# Reviewing an antibody Fv against a Roadblock/LAMTOR2 domain protein

The starting design is an antibody Fv modelled against a helix and a nearby strand and loop of a Roadblock/LAMTOR2 domain-containing protein from Comamonadaceae. All structures and effects here are predictions and may not reflect real binding.

Target, possibly one domain of the protein: MNLSPHLTLLAEKTLETLMEQVRGAVSAVLSTADGFDVASRADDAAQGARLAAMASSIAAICTVIGEESQIGEHHSIAIESKTGYVVMVHVTHPANPLILNLVADKTAVLAQMIYFAKQTASQLSEAWA

Starting Fv: VH: QVQLKESGPGLVAPSQSLSITCTVSGFSLTSYDVHWVRQPPGKGLEWLGVIWSDGVIYYNSALMSRLSINRDNSKSQVFLKLNSLQTDDTAIYYCARGDHESPYYFHYWGQGTLVTVSA VL: DIQMTQSPASLSASVGETVTITCRASENVSYRLAWYQHKQGKSPQLLVYNAKSLAEGVPSRFSGSGSGTQFSLKINSLQPEDFGSYYCQHVFALSFTFGGGTKLEIK

Here is the predicted structure of the unmutated complex.
Amino acid sequence: MNLSPHLTLLAEKTLETLMEQVRGAVSAVLSTADGFDVASRADDAAQGARLAAMASSIAAICTVIGEESQIGEHHSIAIESKTGYVVMVHVTHPANPLILNLVADKTAVLAQMIYFAKQTASQLSEAWA
Amino acid sequence: QVQLKESGPGLVAPSQSLSITCTVSGFSLTSYDVHWVRQPPGKGLEWLGVIWSDGVIYYNSALMSRLSINRDNSKSQVFLKLNSLQTDDTAIYYCARGDHESPYYFHYWGQGTLVTVSA
Amino acid sequence: DIQMTQSPASLSASVGETVTITCRASENVSYRLAWYQHKQGKSPQLLVYNAKSLAEGVPSRFSGSGSGTQFSLKINSLQPEDFGSYYCQHVFALSFTFGGGTKLEIK
């Protein structure tokens, strides 16, 4: 469930690099599928934990939708709202599948958010392989 | 019950090496990370490095060419070695440990040991 | 490297006053910031971690705030035992850099 402390700090550096690549980035959280934050760049630790729990619930619902619709496992989840975007992508980990959640304001380009989030997910997966 | 205690040489000549031992009790070195911090007289705190519970070691980049950290888990000891000493390496040297819930922050400190680098 | 600019470098205050010490990071460190108290002849003591969480045993007159690049430590109703030096420290990218310190003196 948990990364070692030094891997957590390395993951948080990787999340910051993602946020620098994405205009208007607000937060980035890496979490377990059962809703626990592993690493976060957020306003505070409590927000990181709340975002992790919400990402878990959304990913679970999207999995069910993919099964019911027979379109398979989702590659990414994107939410476009009035003032911003949320992107979630899977991250492979040997012990536990993870979810990368990225939030940005309306100055972001959604396609770039998805691209950089997937690139970051790959980098993270390779770092602990 | 958690305790850390530094033991060092007191006085060391320039160009030689400094060796300090941090002896811990009340916890296992394989379960907690140990950090080294120093404070030169009249100056602020300086982080030197860490040995993580899994044995990975990271150093302050400014000192990494002269600094090594090792441990002996069976003796509950962490070792700091600083080579090529200069007089500005005079400082109180501390070892410190985090907590399970917040391992990056130094909840426990040793008493510190003064090392003077003087001709 | 992330630089930590701590201000003021020195501060004089009376018992019962409220003081605020600030710390600015050169890069966004999120909430990964701690505050330590260090009195001469003693070991440093953790006061606040993750920017806002009080360490065990720390009086509630201490409070931390901030996120990103701007952080503050507030001490309400100073007590005689609060005089000493205070340091912020970030924990980001395996860098554990301390700020330059603030000396809090009685007067």

Numbering is sequential along each chain. Binder residues are marked VH or VL, and unmarked residues belong to the target.

VH Trp52 and Tyr104 lie against the helix around Pro5 and Leu9. VL CDR3 follows it to Glu16, while VL CDR1 meets the stretch from Ser40 to Ala45. Salt bridges join VL Arg32 to Glu12 and VL Lys52 to Asp44. Each mutant is built on, and compared with, the baseline, the best design so far.

## VL valine 91 to proline and leucine 94 to phenylalanine

This mutant underperforms the baseline in predicted binding. In CDR3, VL Pro91 only grazes Leu9, where valine sat snugly. VL Phe94 keeps Leu10 but loses His6 and Leu9. Poorer coverage of the helix may explain the drop.

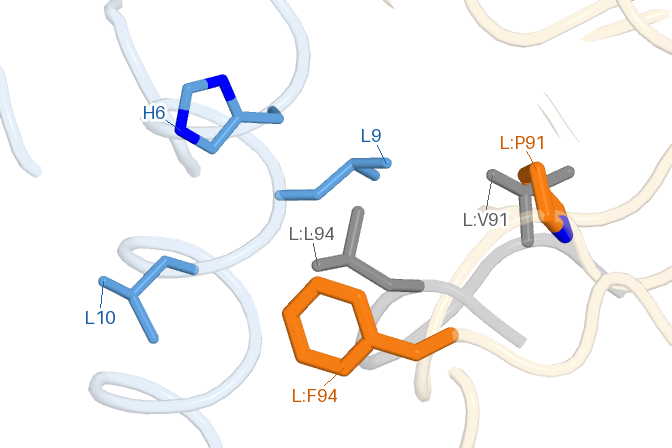
VL valine 91 to proline and leucine 94 to phenylalanine near His6, Leu9 and Leu10, with old side chains gray, new ones orange and target residues blue. Dashes in these pictures mark polar contacts in a single prediction; some don't hold up in repeat predictions, and the text doesn't count them.

## VH tyrosine 104 to serine and VL valine 29 to tyrosine

With these mutations, predicted affinity falls sharply. The model cannot place the mutant reliably. Serine may be too small to replace the VH CDR3 ring over Pro5, Thr8 and Leu9, or tyrosine too bulky for VL position 29, where valine only brushes Arg41.

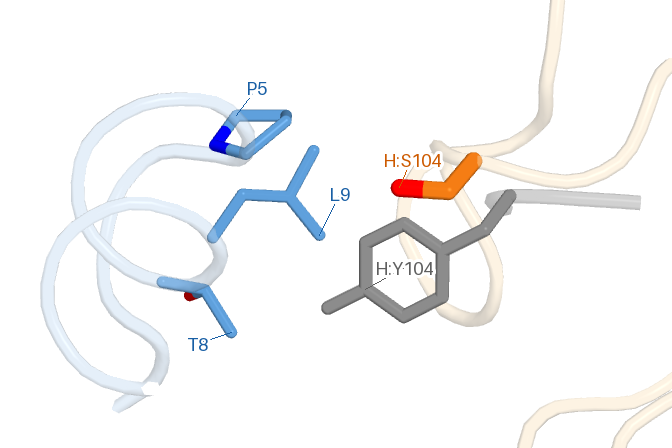
VH tyrosine 104 to serine beside Pro5, Thr8 and Leu9.

## VL tyrosine 31 to leucine and lysine 52 to arginine

The model estimates that this pair diminishes binding. VL Tyr31's hydrogen bond to Ser40 and its contacts with Asp44 and Ala45 disappear. VL Arg52 retains the positive charge but not the Asp44 salt bridge. Neither replacement holds the target steadily, suggesting a looser grip on this loop.

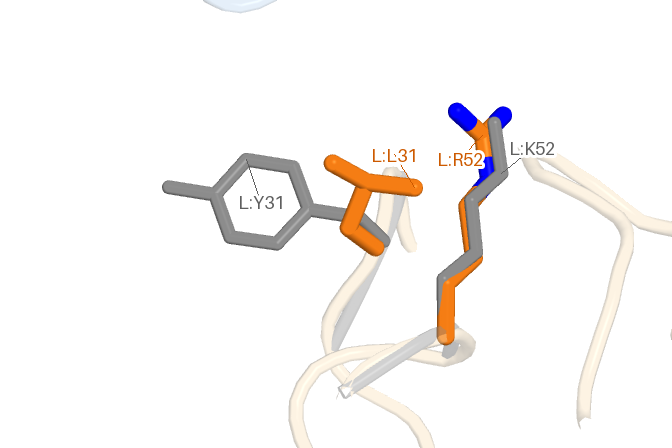
VL tyrosine 31 to leucine and lysine 52 to arginine, with the old binder overlaid on the new pose and no target residue close enough to draw.

## VH isoleucine 57 to leucine and VL leucine 94 to glutamate

This mutant is predicted to perform better and becomes the baseline. Neither new residue makes steady target contact, and VL position 94 gives up His6, Leu9 and Leu10. Elsewhere, VH Tyr58 reaches His6 and VH Tyr104 hydrogen-bonds to the Pro5 backbone. The gain may therefore be indirect.

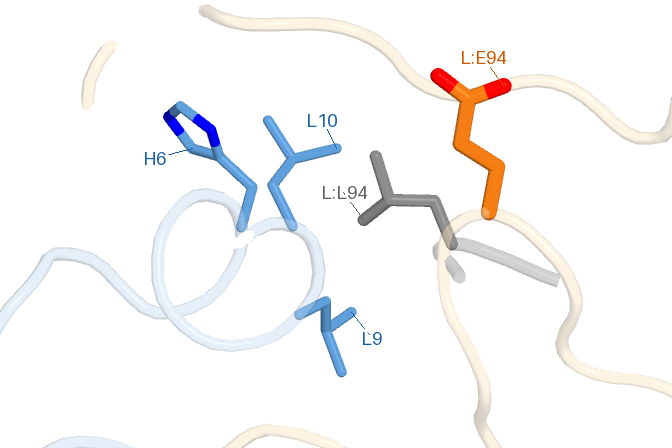
VL leucine 94 to glutamate near His6, Leu9 and Leu10.

## VH aspartate 54 to glutamate and histidine 100 to glutamate

This mutant is predicted to bind less strongly. In CDR2, VH Glu54 keeps the hydrogen bond to His6 and also rests against it, while VH Tyr58 gains a hydrogen bond there. VH position 100, in CDR3, has no steady contact before or after. These contacts do not explain the loss.

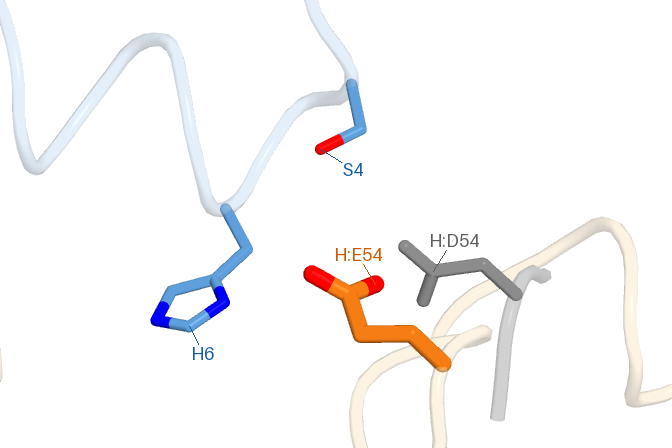
VH aspartate 54 to glutamate beside Ser4 and His6.

## VL asparagine 28 to tyrosine and alanine 93 to lysine

This mutant falls far short of the baseline in predicted binding. VL Tyr28 trades a backbone hydrogen bond to Arg41 for other contacts with Arg41 and Ala42, while VL Ser30 loses both residues. VL Lys93 extends from Lys13 to Glu16, and VL Glu94 forms a salt bridge with Lys13. Disturbing CDR1 may outweigh these additions.

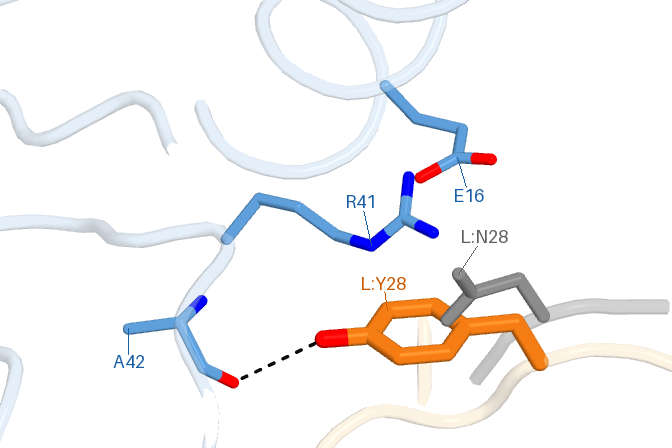
VL asparagine 28 to tyrosine near Glu16, Arg41 and Ala42.

## VH aspartate 33 to isoleucine and VL valine 91 to tyrosine

With this pair, computed affinity drops steeply. No dependable binding arrangement emerges. VL Val91 sits against Leu9, where a ring may not fit, but removing the charge of VH Asp33, at the edge of Pro5, could also matter.

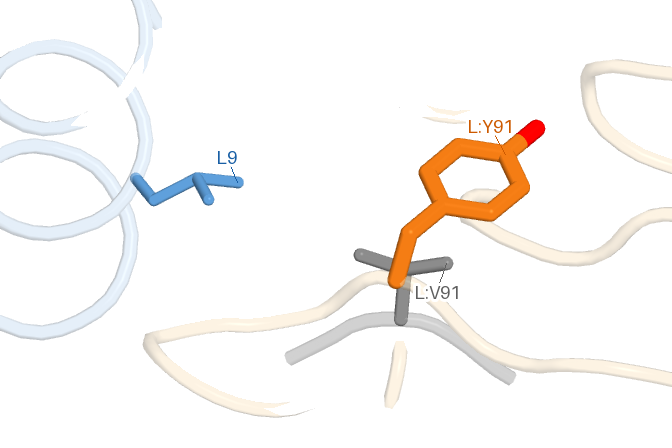
VL valine 91 to tyrosine beside Leu9.

## VL serine 30 to lysine and tyrosine 31 to leucine

The model estimates that these mutations greatly diminish binding. The mutant's placement is uncertain. Both side chains that hydrogen-bond to Ser40 and the Ala42 backbone are replaced, and a lysine near Arg41 could add repulsion.

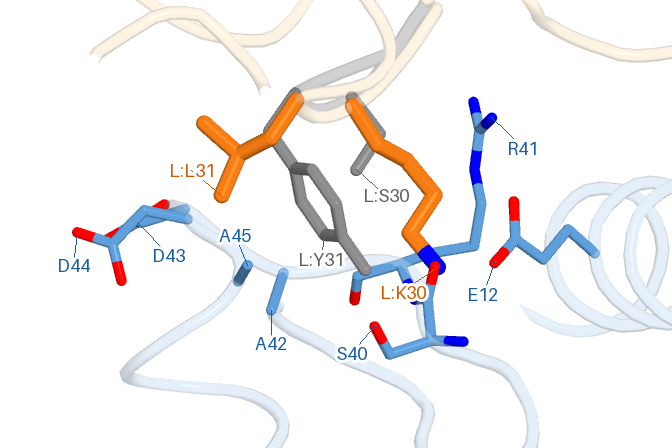
VL serine 30 to lysine and tyrosine 31 to leucine, overlaid on the baseline pose near Glu12 and Ser40 through Ala45.

## VL phenylalanine 92 to valine and alanine 93 to asparagine

This mutant is expected to perform worse than the baseline. VL Phe92 spans Lys13, Glu16 and Arg41, whereas valine only skims Lys13 and Arg41. VL Asn93 also loosens the contact with Lys13. A broad ring plausibly suits the hydrocarbon stems of these long, charged side chains.

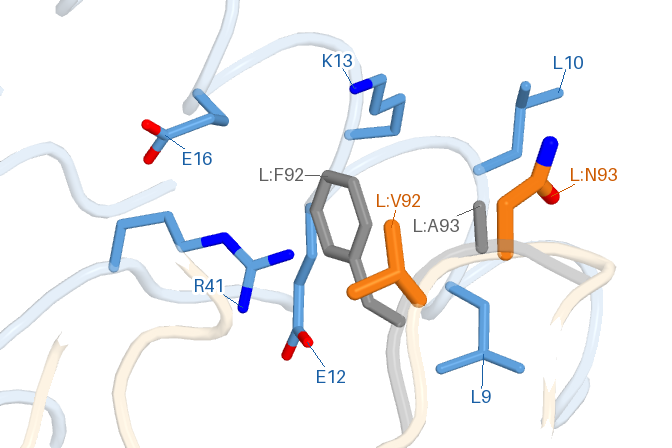
VL phenylalanine 92 to valine and alanine 93 to asparagine near Leu9, Lys13, Glu16 and Arg41.

## VL valine 29 to isoleucine and serine 30 to proline

This mutant is expected to bind more weakly. VL Ile29, like valine, remains marginal to Arg41. VL Pro30 still meets Arg41 but cannot donate serine's hydrogen bond to Ala42. Bonds from VL Asn28 to Arg41 and VL Tyr31 to Ser40 also vanish, suggesting a distorted CDR1.

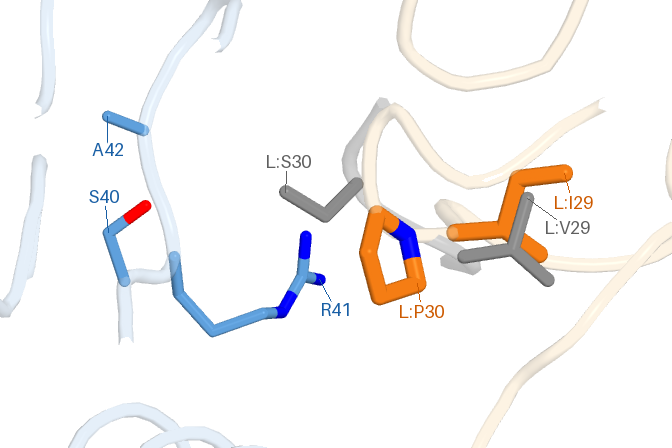
VL valine 29 to isoleucine and serine 30 to proline beside Ser40, Arg41 and Ala42.

## VH tyrosine 104 to histidine and VL tyrosine 31 to asparagine

This mutant trails the baseline by far in predicted binding. The model finds no trustworthy position for it. Smaller, more polar residues replace the rings over Pro5 and Leu9 and over Asp44 and Ala45, perhaps weakening both ends of the interface.

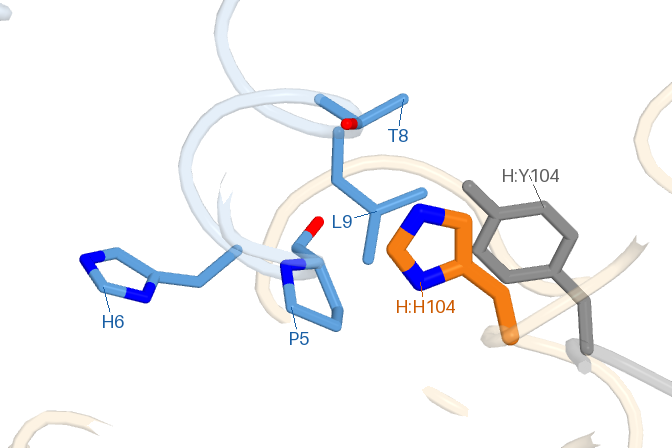
VH tyrosine 104 to histidine near Pro5, His6, Thr8 and Leu9.

## VH tyrosine 104 to leucine and VL valine 29 to threonine

With these mutations, predicted affinity climbs, and the mutant becomes the baseline. VH Leu104 keeps Pro5 and Leu9 but gives up Thr8 and the backbone hydrogen bond, so hydrophobic fit seems to matter more than the hydroxyl. VL Thr29 stays peripheral to Arg41, and VH Tyr58 gains a hydrogen bond to His6. Either mutation could be responsible.

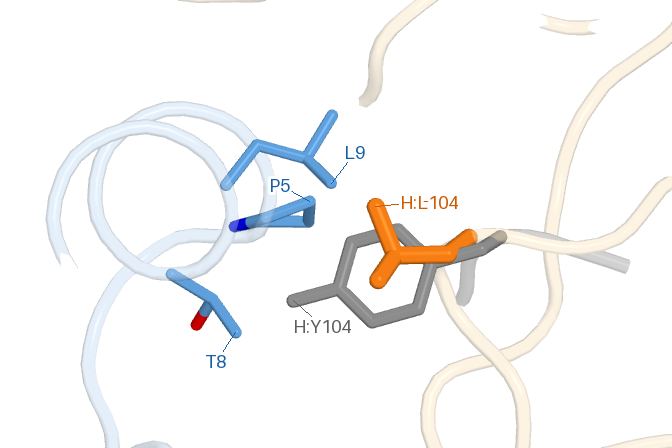
VH tyrosine 104 to leucine beside Pro5, Thr8 and Leu9.

## VL asparagine 28 to glycine and phenylalanine 92 to leucine

The model estimates that this pair weakens binding. VL Gly28 preserves the backbone hydrogen bond to Arg41, but VL Leu92 loses Lys13 and scarcely reaches Glu16 and Arg41. This again suggests the ring matters, though glycine's flexibility may contribute.

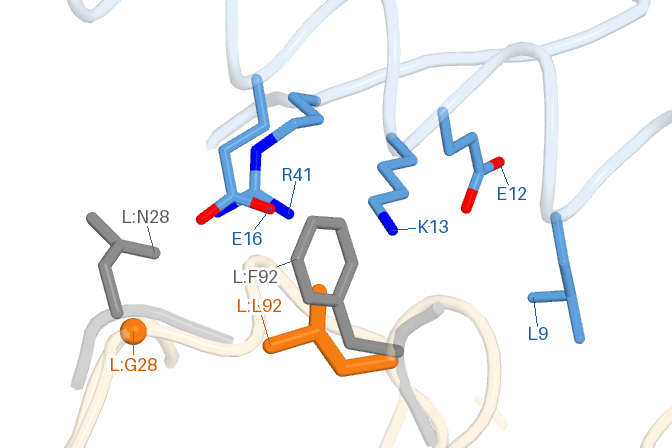
VL asparagine 28 to glycine and phenylalanine 92 to leucine near Lys13, Glu16 and Arg41.

## VH tryptophan 52 to isoleucine and aspartate 54 to tyrosine

This mutant is predicted to perform far worse than the baseline. VH Ile52 retains only His6, losing tryptophan's contacts with Pro5 and Leu9. VH Tyr54 still hydrogen-bonds to His6 and now leans on it, which apparently cannot compensate for the missing indole.

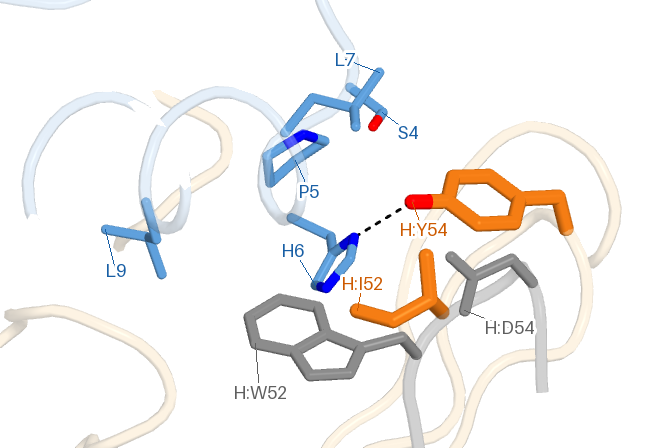
VH tryptophan 52 to isoleucine and aspartate 54 to tyrosine near Pro5, His6 and Leu9.

## VH aspartate 54 to glutamate and tyrosine 58 to glutamine

This mutant is predicted to bind more strongly and becomes the baseline. VH Glu54 moves its hydrogen bond from His6 to Ser4, and VH Gln58 lets go of His6. VH Asp33 settles against Pro5, VL Phe92 against Glu12 and VL Ala93 against Leu9, suggesting closer seating along the helix. VH Glu54 also appears in an earlier, less favorable mutant, so its value may depend on context.

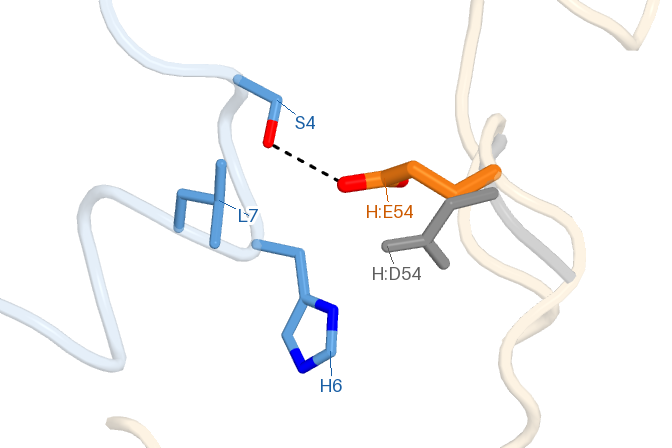
VH aspartate 54 to glutamate beside Ser4, His6 and Leu7.

## VH leucine 104 to isoleucine and VL serine 30 to tryptophan

This mutant underperforms the baseline in predicted binding. VH Ile104 keeps Pro5 and Leu9. VL Trp30 reaches Met19 but forfeits the hydrogen bond to Ala42, while VL Asn28 loses its bond to Arg41 and VH Glu54 switches from Ser4 to His6. VL Arg32 now approaches the like-charged Arg41. The bulky indole is the likelier cause, though it is not tested alone.

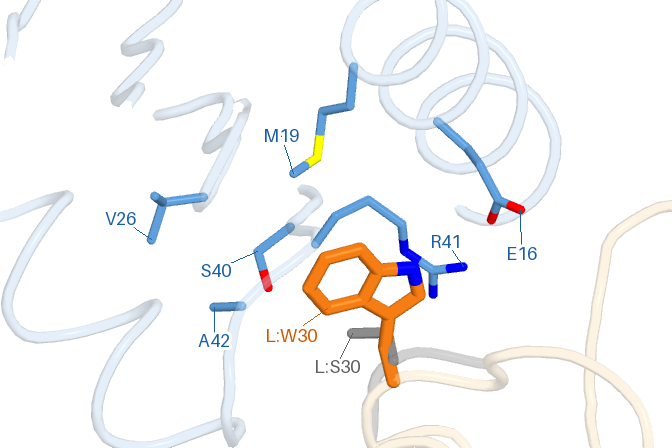
VL serine 30 to tryptophan near Met19, Arg41 and Ala42.

## The final design

The best design overall combines VH Glu54, Leu57, Gln58 and Leu104 with VL Thr29 and Glu94. Its predicted binding is far better than the start's, and its interface is modelled confidently, with a salt bridge from VL Glu94 to Lys13.

Final Fv: VH: QVQLKESGPGLVAPSQSLSITCTVSGFSLTSYDVHWVRQPPGKGLEWLGVIWSEGVLQYNSALMSRLSINRDNSKSQVFLKLNSLQTDDTAIYYCARGDHESPLYFHYWGQGTLVTVSA VL: DIQMTQSPASLSASVGETVTITCRASENTSYRLAWYQHKQGKSPQLLVYNAKSLAEGVPSRFSGSGSGTQFSLKINSLQPEDFGSYYCQHVFAESFTFGGGTKLEIK

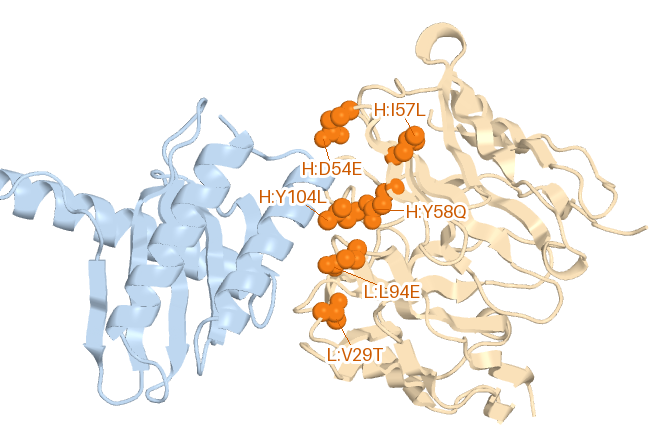
The final complex, with the target pale blue, the binder pale orange and side chains that differ from the start as orange spheres.

## What the target wants

Mutations come in pairs, so individual preferences are inferred. Over Pro5 and Leu9, the predictions favor hydrophobic coverage: tryptophan at VH 52, leucine at VH 104 and compact valine at VL 91. Across Lys13, Glu16 and Arg41, they favor phenylalanine at VL 92, with small alanine at VL 93.

From Ser40 to Ala45, they favor the hydrogen bonds of VL Asn28, Ser30 and Tyr31. The favored charge pairs are VL Arg32 with Glu12, VL Lys52 with Asp44 and VL Glu94 with Lys13, while VH Glu54 supplies a hydrogen bond to Ser4.

The predictions argue against extra bulk at VL 28 to 30, proline at VL 30 or 91, small or polar replacements at VH 104, and removing the rings at VH 52, VL 31 or VL 92. They do not reward new contacts that displace the VL CDR1 hydrogen bonds.